# Minibinder changes against a clostridial ASCH domain

The binder covers a mixed surface on an ASCH domain-containing protein from Clostridia. At one side, strands and their neighbouring loops present leucine and proline side chains beside a lysine. At the other, short helical stretches present an aromatic patch edged with basic residues.

Target sequence: MLHKMKLQEDPFERIKNGTKTVEFRLYDEKRRTIQIGDEIEFSKLPELQEKLLVKVIDLYKEESFEKLFKKVFVGEDKEKIIEKAKSMNRFYTPEQEKEYGVVGIKIEIIK

Starting binder, a helical design of 80 residues: GKSPAEILKILLKELEESTKSQKELMMKQLYKEVAEAEGYSTDPPSPKKMRAFIERVIAEGDEEVLRRAIKVVLAVLAAD

The predicted pose of the binder on its target:
């Protein structure tokens, strides 16, 4: 199944060059449809012209970004993990995080 | 290129496909950002007044207001 999502320039380029391999989202209705083996097309914001196709190779489901980041960023300082998790409030409220939970989507570039 | 107002129009059009929760977050954050910049109450208005507010930002916003609005909408689109 093909899913369509959007990324700002920095995360888009980091996926493209291989330095970012896990994308983080609320585990909302849209993300709950994603299964391992599915494809995602990322479109680069703001112009939505450049695209990147990836395959979903794993899914990490957790109740909070803090727990998710502890699992993904192994060995990272605890206070940096908390700071990263708090920064997700730019995108998602704590109420949304509690209601939906969160997901790490591990991806592999197709083209 | 495109002016900040034109960029904002394009991004808001794309936002129409976002989830209800992301649209609600965008509206609150956009209003808060502009109200803080212009020095008035950050309590969000009704949905009808919110549409009028957005149209006013596009039509009358200075470059700094428009760039703040673009930043908010980009974050919401990237979150969806």
């Amino acid at each position: 199944m093909l899913h369509k999502m959007k990324l700002q320039e920095d995360p888009f380029e980091r996926i493209k060059n291989g330095t970012k391999t896990v994308e983080f989202r609320l585990y909302d209705e849209k993300r709950r449809t994603i299964q391992i083996g599915d494809e995602i097309e990322f479109s680069k914001l703001p112009e939505l012209q450049e695209k990147l196709l990836v395959k979903v190779i794993d899914l990490y489901k957790e109740e909070s970004f803090e727990k998710l980041f502890k699992k993904v960023f192994v060995g990272e300082d605890k206070e940096k993990i908390i700071e990263k998790a708090k920064s997700m409030n730019r995108f998602y409220t704590p109420e949304q995080e509690k209601e939906y939970g969160v997901v790490g989507i591990k991806i592999e570039i197709i083209k | 290129g495109k002016s900040p107002a034109e960029i904002l129009k394009i991004l808001l059009k794309e936002l129409e496909e976002s989830t209800k929760s992301q649209k609600e977050l965008m509206m609150k954050q956009l209003y808060k950002e502009v109200a803080e910049a212009e020095g008035y109450s950050t309590d969000p208005p009704s949905p009808k007044k919110m549409r009028a507010f957005i149209e006013r930002v596009i039509a009358e916003g200075d470059e700094e207001v428009l760039r703040r609005a673009i930043k908010v909408v980009l974050a919401v689109l990237a979150a969806d």

The binder's first helix lies against target Lys6, Pro46 and Leu48. Its last helix runs from target Leu45 to Phe91 and Tyr92, ending near Lys30 and Arg31. All structures and changes in binding described here come from computation, and none from measurement. Each candidate is built on, and compared with, the best design so far, called the baseline.

## L74F/L77A

In the binder's last helix, Leu74 rests on target Leu45 and Pro46, and Leu77 on Lys6 and Leu45. The predicted effect of replacing both is negative, and the baseline stays. The candidate has no reliable docked position. A bulky ring and a shortened neighbour may fit poorly around target Leu45, though either could be responsible.

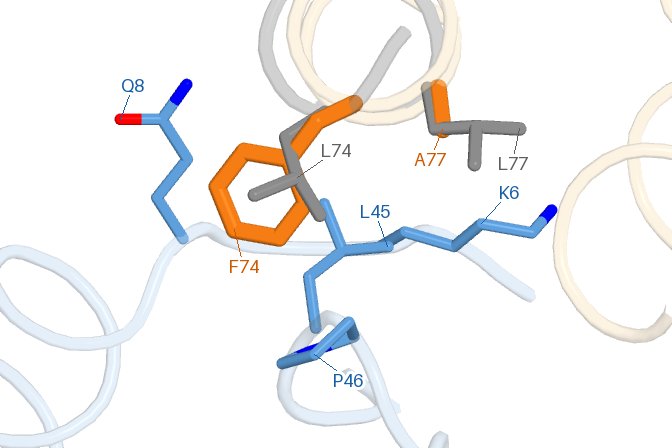
L74F/L77A near target Lys6, Leu45 and Pro46, with old side chains in gray, new ones in orange and target residues in blue. Dashes in these pictures mark polar contacts in a single prediction; the text counts only contacts that most of the models share.

## E14T/A79V/D80P

Binder Glu14 forms a salt bridge with target Lys6, and Ala79 touches Phe91 and Tyr92. Asp80 sits near the like-charged target Asp28 and bonds through its backbone to Lys30 and Arg31. The combination is predicted to be harmful and is dropped. Its placement is too uncertain to read contacts from, but branched valine and rigid proline could distort the hydrogen-bonding tail.

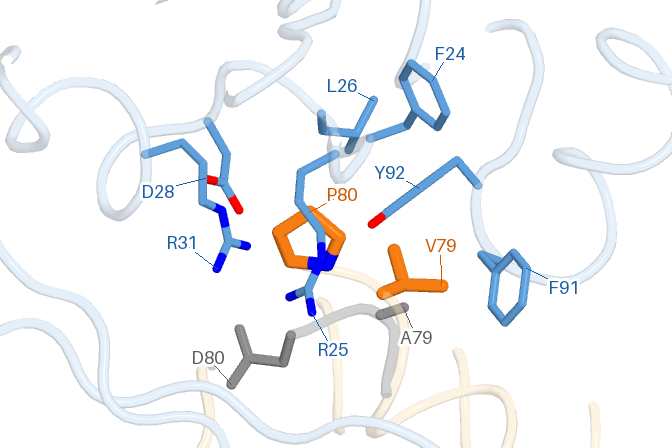
A79V and D80P, laid onto the baseline pose, near target Arg25, Asp28, Arg31, Phe91 and Tyr92.

## E14N/A78S

Besides its salt bridge, binder Glu14 touches target Leu48. Ala78, in the last helix, touches Gln8 and bonds through its backbone to Arg25. Here the predicted effect is positive, and the candidate becomes the baseline. Asn14 trades the salt bridge for a hydrogen bond to the target's Pro46 backbone, while Ser78 adds one to Gln8. Short polar side chains seem to suit these closely placed partners.

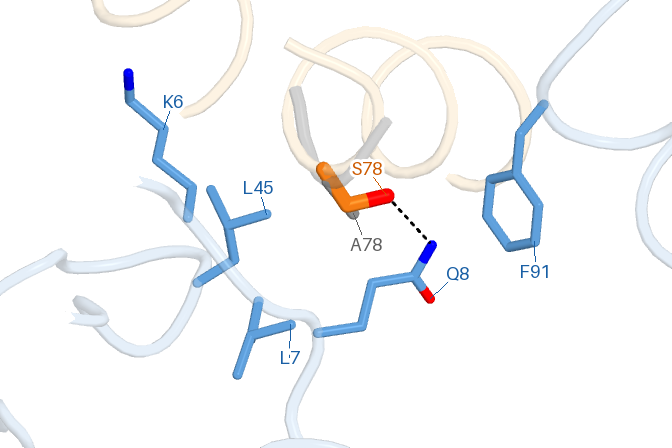
A78S with target Lys6, Leu7, Gln8, Leu45 and Phe91.

## M27K/A75E

Binder Met27, in the second helix, has no lasting target contact, while Ala75 lies against target Phe91. The pair is predicted to be helpful, and both changes are carried forward. Glu75 keeps the Phe91 contact and forms a salt bridge with target Arg90. That charge pairing is the likelier explanation, since Lys27 stays off the interface, but neither change is tested alone.

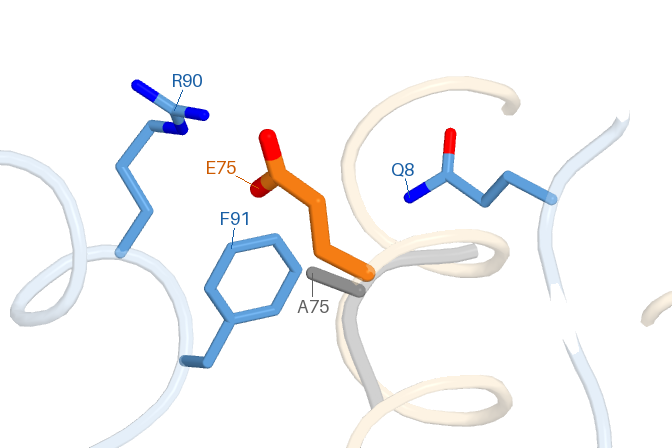
A75E with target Gln8, Arg90 and Phe91.

## I10V/L74Q/A79L

Binder Ile10, in the first helix, touches target Pro46. Leu74 now meets Gln8 and Leu45, and Ala79 sits against Phe91 and Tyr92. These changes have a negative predicted effect and are discarded. Val10 loses Pro46, Gln74 loses Gln8, and Leu79 loses the backbone bond to Tyr92. The hydrogen bonds from binder Asn14 and Ser78 to Pro46 and Gln8 also go, suggesting a shift across the interface.

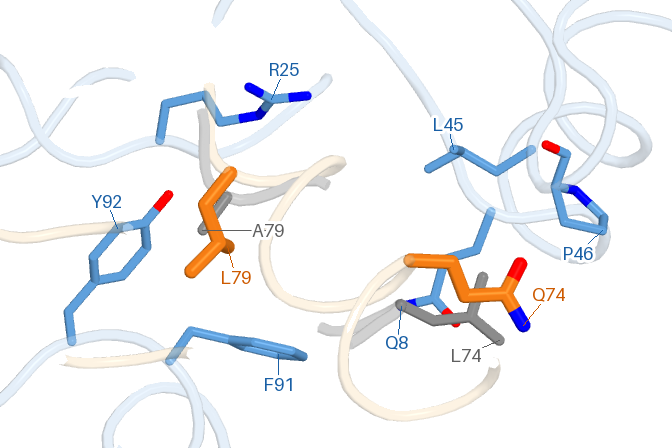
A79L and L74Q with target Gln8, Leu45, Pro46, Phe91 and Tyr92.

## L11F/A79Q

Binder Leu11 rests on target Pro46, and Ala79 bonds through its backbone to Arg31 and Tyr92. Enlarging both is predicted to be very harmful, so the baseline holds. No trustworthy arrangement of the complex emerges. One or both sites may lack room for a bigger side chain.

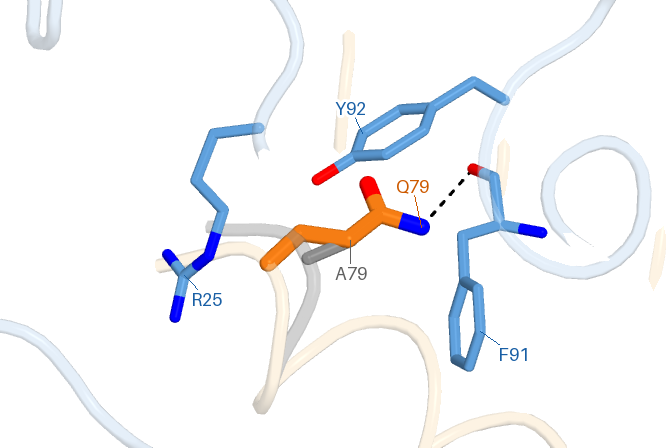
A79Q with target Arg25, Phe91 and Tyr92.

## I10V/E75S

Binder Ile10 touches target Pro46, while Glu75 pairs with Arg90 and lies against Phe91. The predicted effect is negative, and neither change is kept. Val10 still reaches Pro46, although binder Ile7 no longer does. Ser75 retains Phe91 but cannot form the salt bridge, which plausibly contributes to the loss.

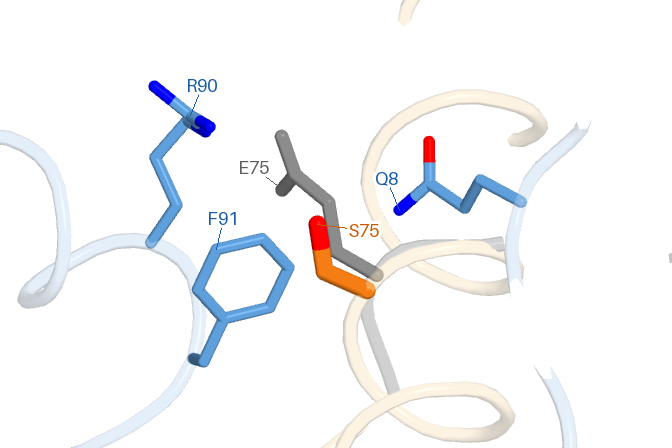
E75S with target Gln8, Arg90 and Phe91.

## L30R

Leu30, in the binder's third helix, makes no consistent contact with the target. This single change has a strongly positive predicted effect and enters the baseline. Arg30 reaches target Arg90, and binder Lys28 gains hydrogen bonds to the backbone of Arg90 and Phe91, while the Glu75 salt bridge disappears. Two arginines are an unlikely pairing by charge, so the benefit may come from this part of the binder settling differently against the target.

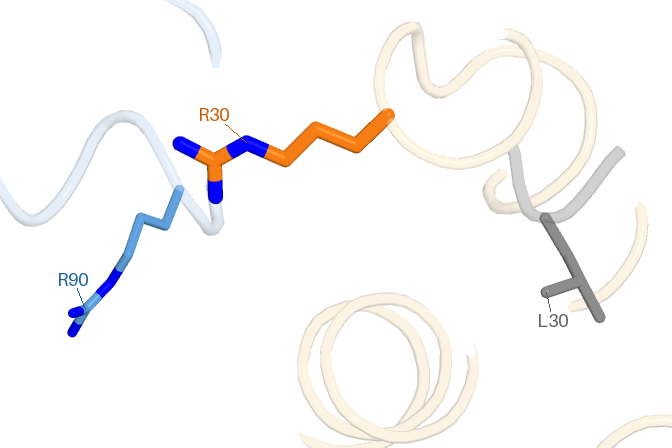
L30R beside target Arg90, with the old binder laid onto the new pose.

## E75Q/S78L

Binder Glu75 now just rests on target Phe91, and Ser78 hydrogen-bonds to Gln8. The changes are predicted to be very harmful and are set aside. Gln75 bonds to the Phe91 backbone and Leu78 touches Leu7, Gln8 and Leu45, but the Gln8 hydrogen bond and the bonds from binder Lys28 vanish. Leucine may wedge the helix out of position, so that new contacts cost existing ones.

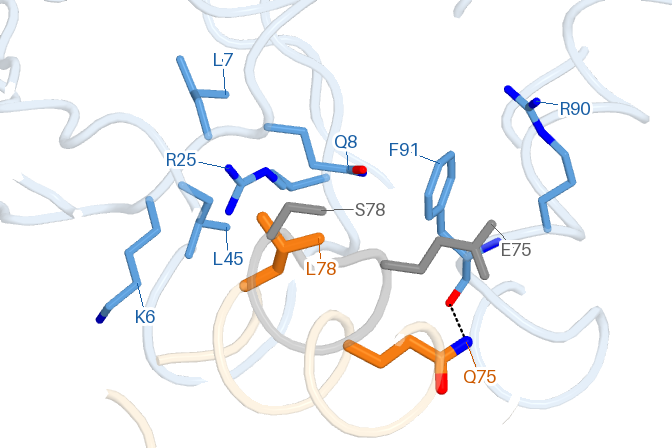
S78L and E75Q with target Leu7, Gln8, Leu45, Arg90 and Phe91.

## L11N/E75S

Binder Leu11 covers target Pro46, and Glu75 lies against Phe91. A large negative effect is predicted, leaving the baseline as it is. Asn11 only grazes Pro46. Ser75 gains a bond to the Arg90 backbone, but the binder's tail loses backbone bonds to Tyr92 and Arg25. Polar asparagine is probably a poor cover for the proline ring, though the serine may share the blame.

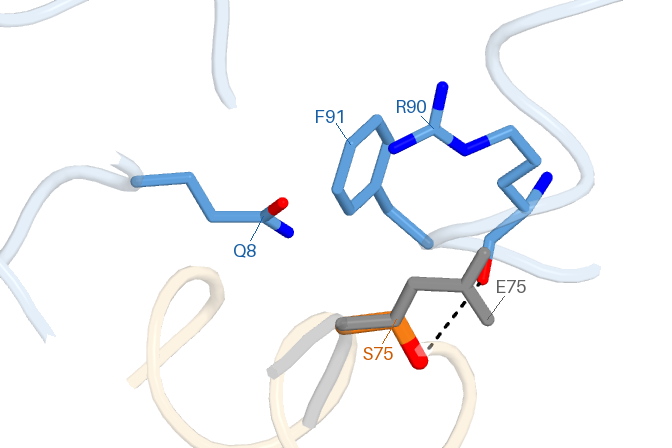
E75S with target Gln8, Arg90 and Phe91.

## K2V/I10G/S78E

Near the binder's N-terminus, Lys2 forms a salt bridge with target Glu47. Ile10 touches Pro46 and Glu47, and Ser78 bonds to Gln8. Together the changes are predicted to be very harmful, and they are dropped. Val2 and Gly10 both lose touch with the target. Glu78 bonds to Gln8, yet the tail loses backbone bonds to Tyr92 and Arg25. Crowding at 78 and a first helix destabilized by glycine are both plausible causes.

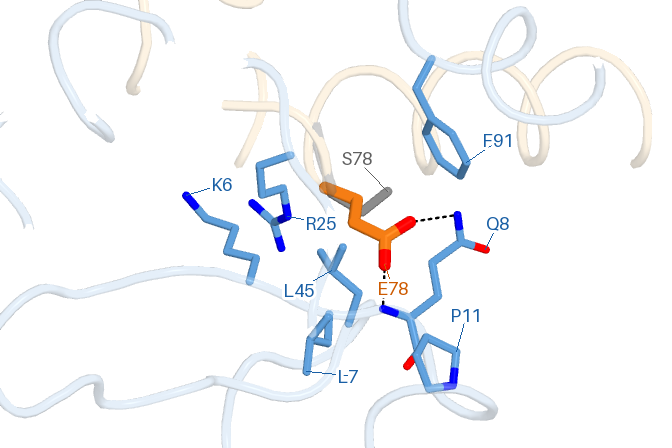
S78E with target Lys6, Leu7, Gln8, Arg25 and Phe91.

## I10V

Binder Ile10, which touches target Pro46 and Glu47, now changes alone. Valine is predicted to be harmless, but it brings no clear gain and is not adopted. It keeps Pro46 and gives up Glu47, against which binder Lys2 now rests. This suggests that the earlier losses involving I10V owe more to the accompanying changes.

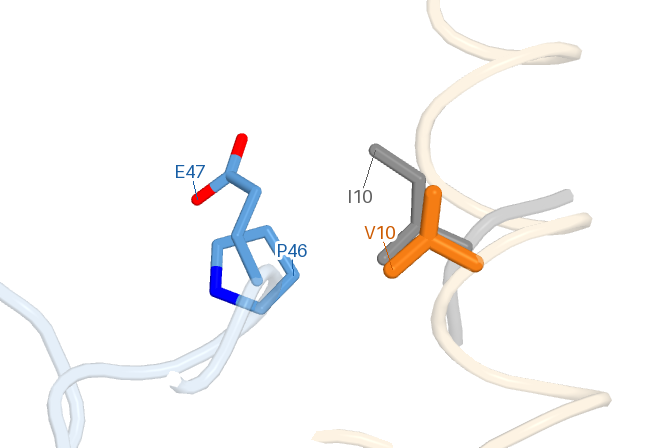
I10V with target Pro46 and Glu47.

## S18D/E33D/I54L

Binder Ser18 lies in the loop after the first helix, Glu33 in the third helix and Ile54 in the fourth, and none holds a contact with the target. The predicted effect is positive, making this the new baseline. Asp18 forms a salt bridge with target Lys6, which lost its partner with E14N, and binder Asp80 gains one with target Lys30. Asp33 and Leu54 stay off the interface, so Asp18 is the likeliest contributor, though it is not isolated.

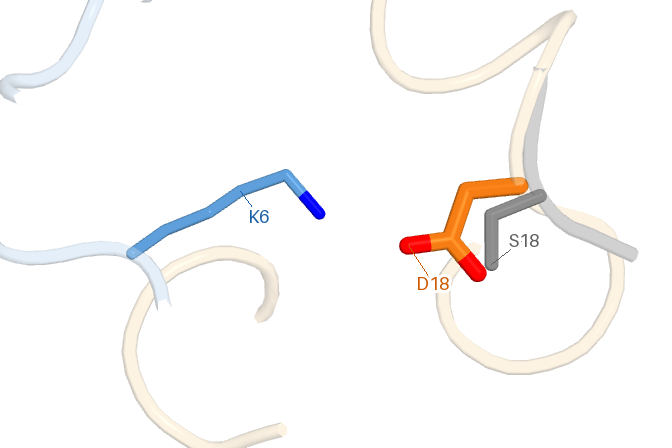
S18D with target Lys6.

## K2H/R30A

Binder Lys2 pairs with target Glu47, and Arg30 now bonds to the backbone of Arg90. The predicted effect is about neutral, and the baseline is retained. His2 hydrogen-bonds to Glu47, while Ala30 makes no lasting contact. The contacts do not explain why the arginine is dispensable here. Perhaps removing leucine was what mattered in L30R, or His2 offsets a loss.

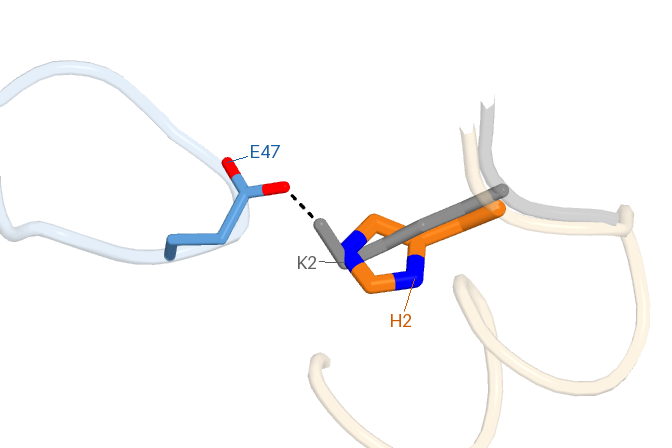
K2H with target Glu47.

## L11E/S78A

Binder Leu11 sits on target Pro46, and Ser78 bonds to Gln8. This pair is predicted to be very harmful and is rejected. The candidate finds no dependable binding position. The starting design docks with Ala78, so suspicion falls more on placing a charge against the nonpolar proline, although the lost serine hydroxyl may add to the cost.

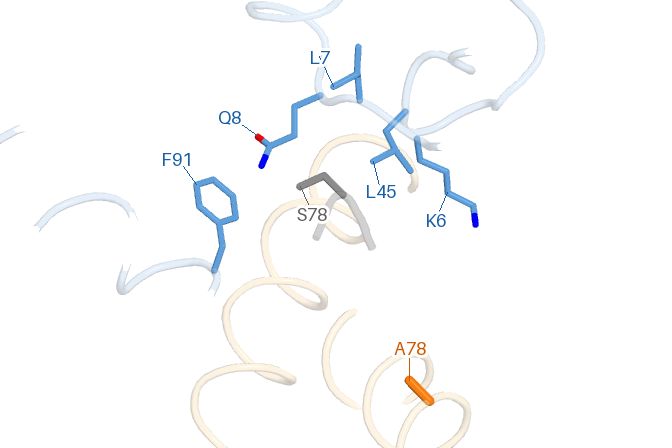
S78A, laid onto the baseline pose, with target Lys6, Leu7, Gln8, Leu45 and Phe91.

## K28M

Lys28, in a binder loop, hydrogen-bonds to the backbone of target Phe91. Methionine is predicted to make little difference and is not carried forward. It only brushes Arg90, but binder Lys20 gains a salt bridge with target Asp28, and binder Glu24 a hydrogen bond to Gln96. These may compensate for the lost bond.

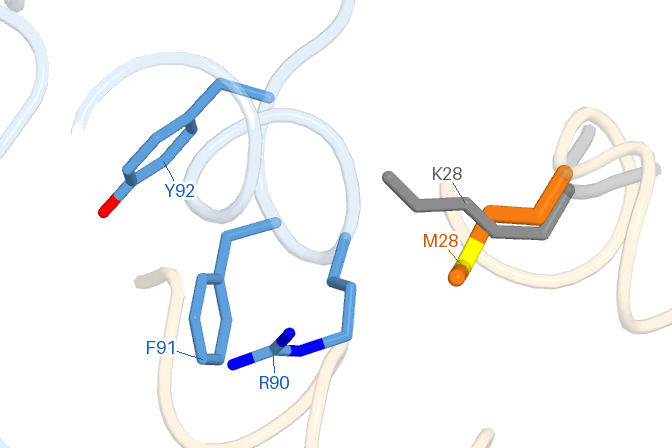
K28M with target Arg90, Phe91 and Tyr92.

## I7H/L74V

Binder Ile7, in the first helix, is in marginal contact with target Pro46, and Leu74 lies against Gln8 and Leu45. The predicted effect is negative, so the baseline stands. His7 rests on Pro46 and Val74 keeps both partners, but binder Ser78 loses its bond to Gln8. Valine, shorter and less suited to helices, may subtly shift the last helix.

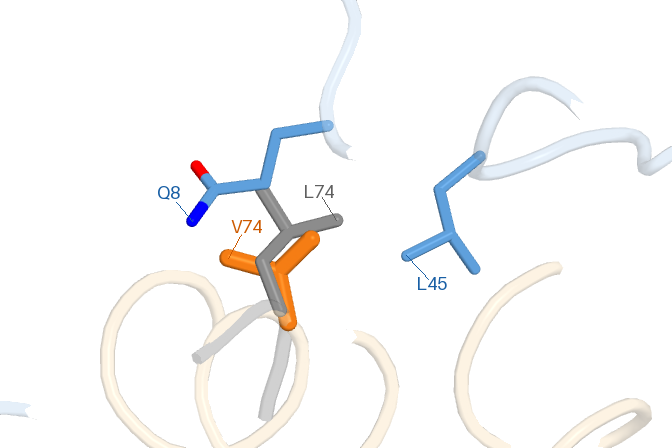
L74V with target Gln8 and Leu45.

## What the target wants

The best design carries E14N/S18D/M27K/L30R/E33D/I54L/A75E/A78S. It has a confidently modelled interface and is predicted to bind far better than the start.

Final sequence: GKSPAEILKILLKNLEEDTKSQKELMKKQRYKDVAEAEGYSTDPPSPKKMRAFLERVIAEGDEEVLRRAIKVVLEVLSAD

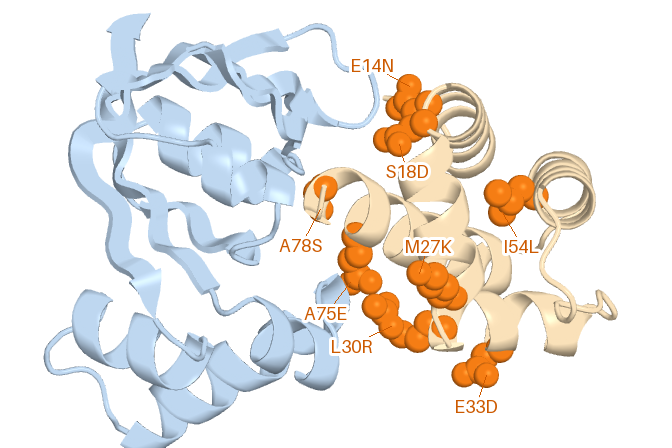
The final complex, with the target in pale blue, the binder in pale orange and side chains that differ from the start as orange spheres.

The predictions favor nonpolar cover for target Pro46 and Leu45: leucine at binder positions 11, 74 and 77, and isoleucine or valine at 10. Around this they favor short polar side chains, with Asn14 bonding to the target's Pro46 backbone, Ser78 to Gln8, and Asp18 pairing with Lys6. They also favor glutamate at binder 75 beside target Arg90 and Phe91, and a small Ala79 that leaves the tail's backbone free to bond to Arg25, Lys30, Arg31 and Tyr92. At binder 30, arginine is predicted to be much better than leucine, though its own contact appears dispensable, and positions 2 and 28 seem tolerant.

The predictions disfavor polar or bulky replacements for binder Leu11, larger side chains at 78 or 79, and the substitutions tried at 74. Most of these are tested only in combination, so their individual costs remain uncertain.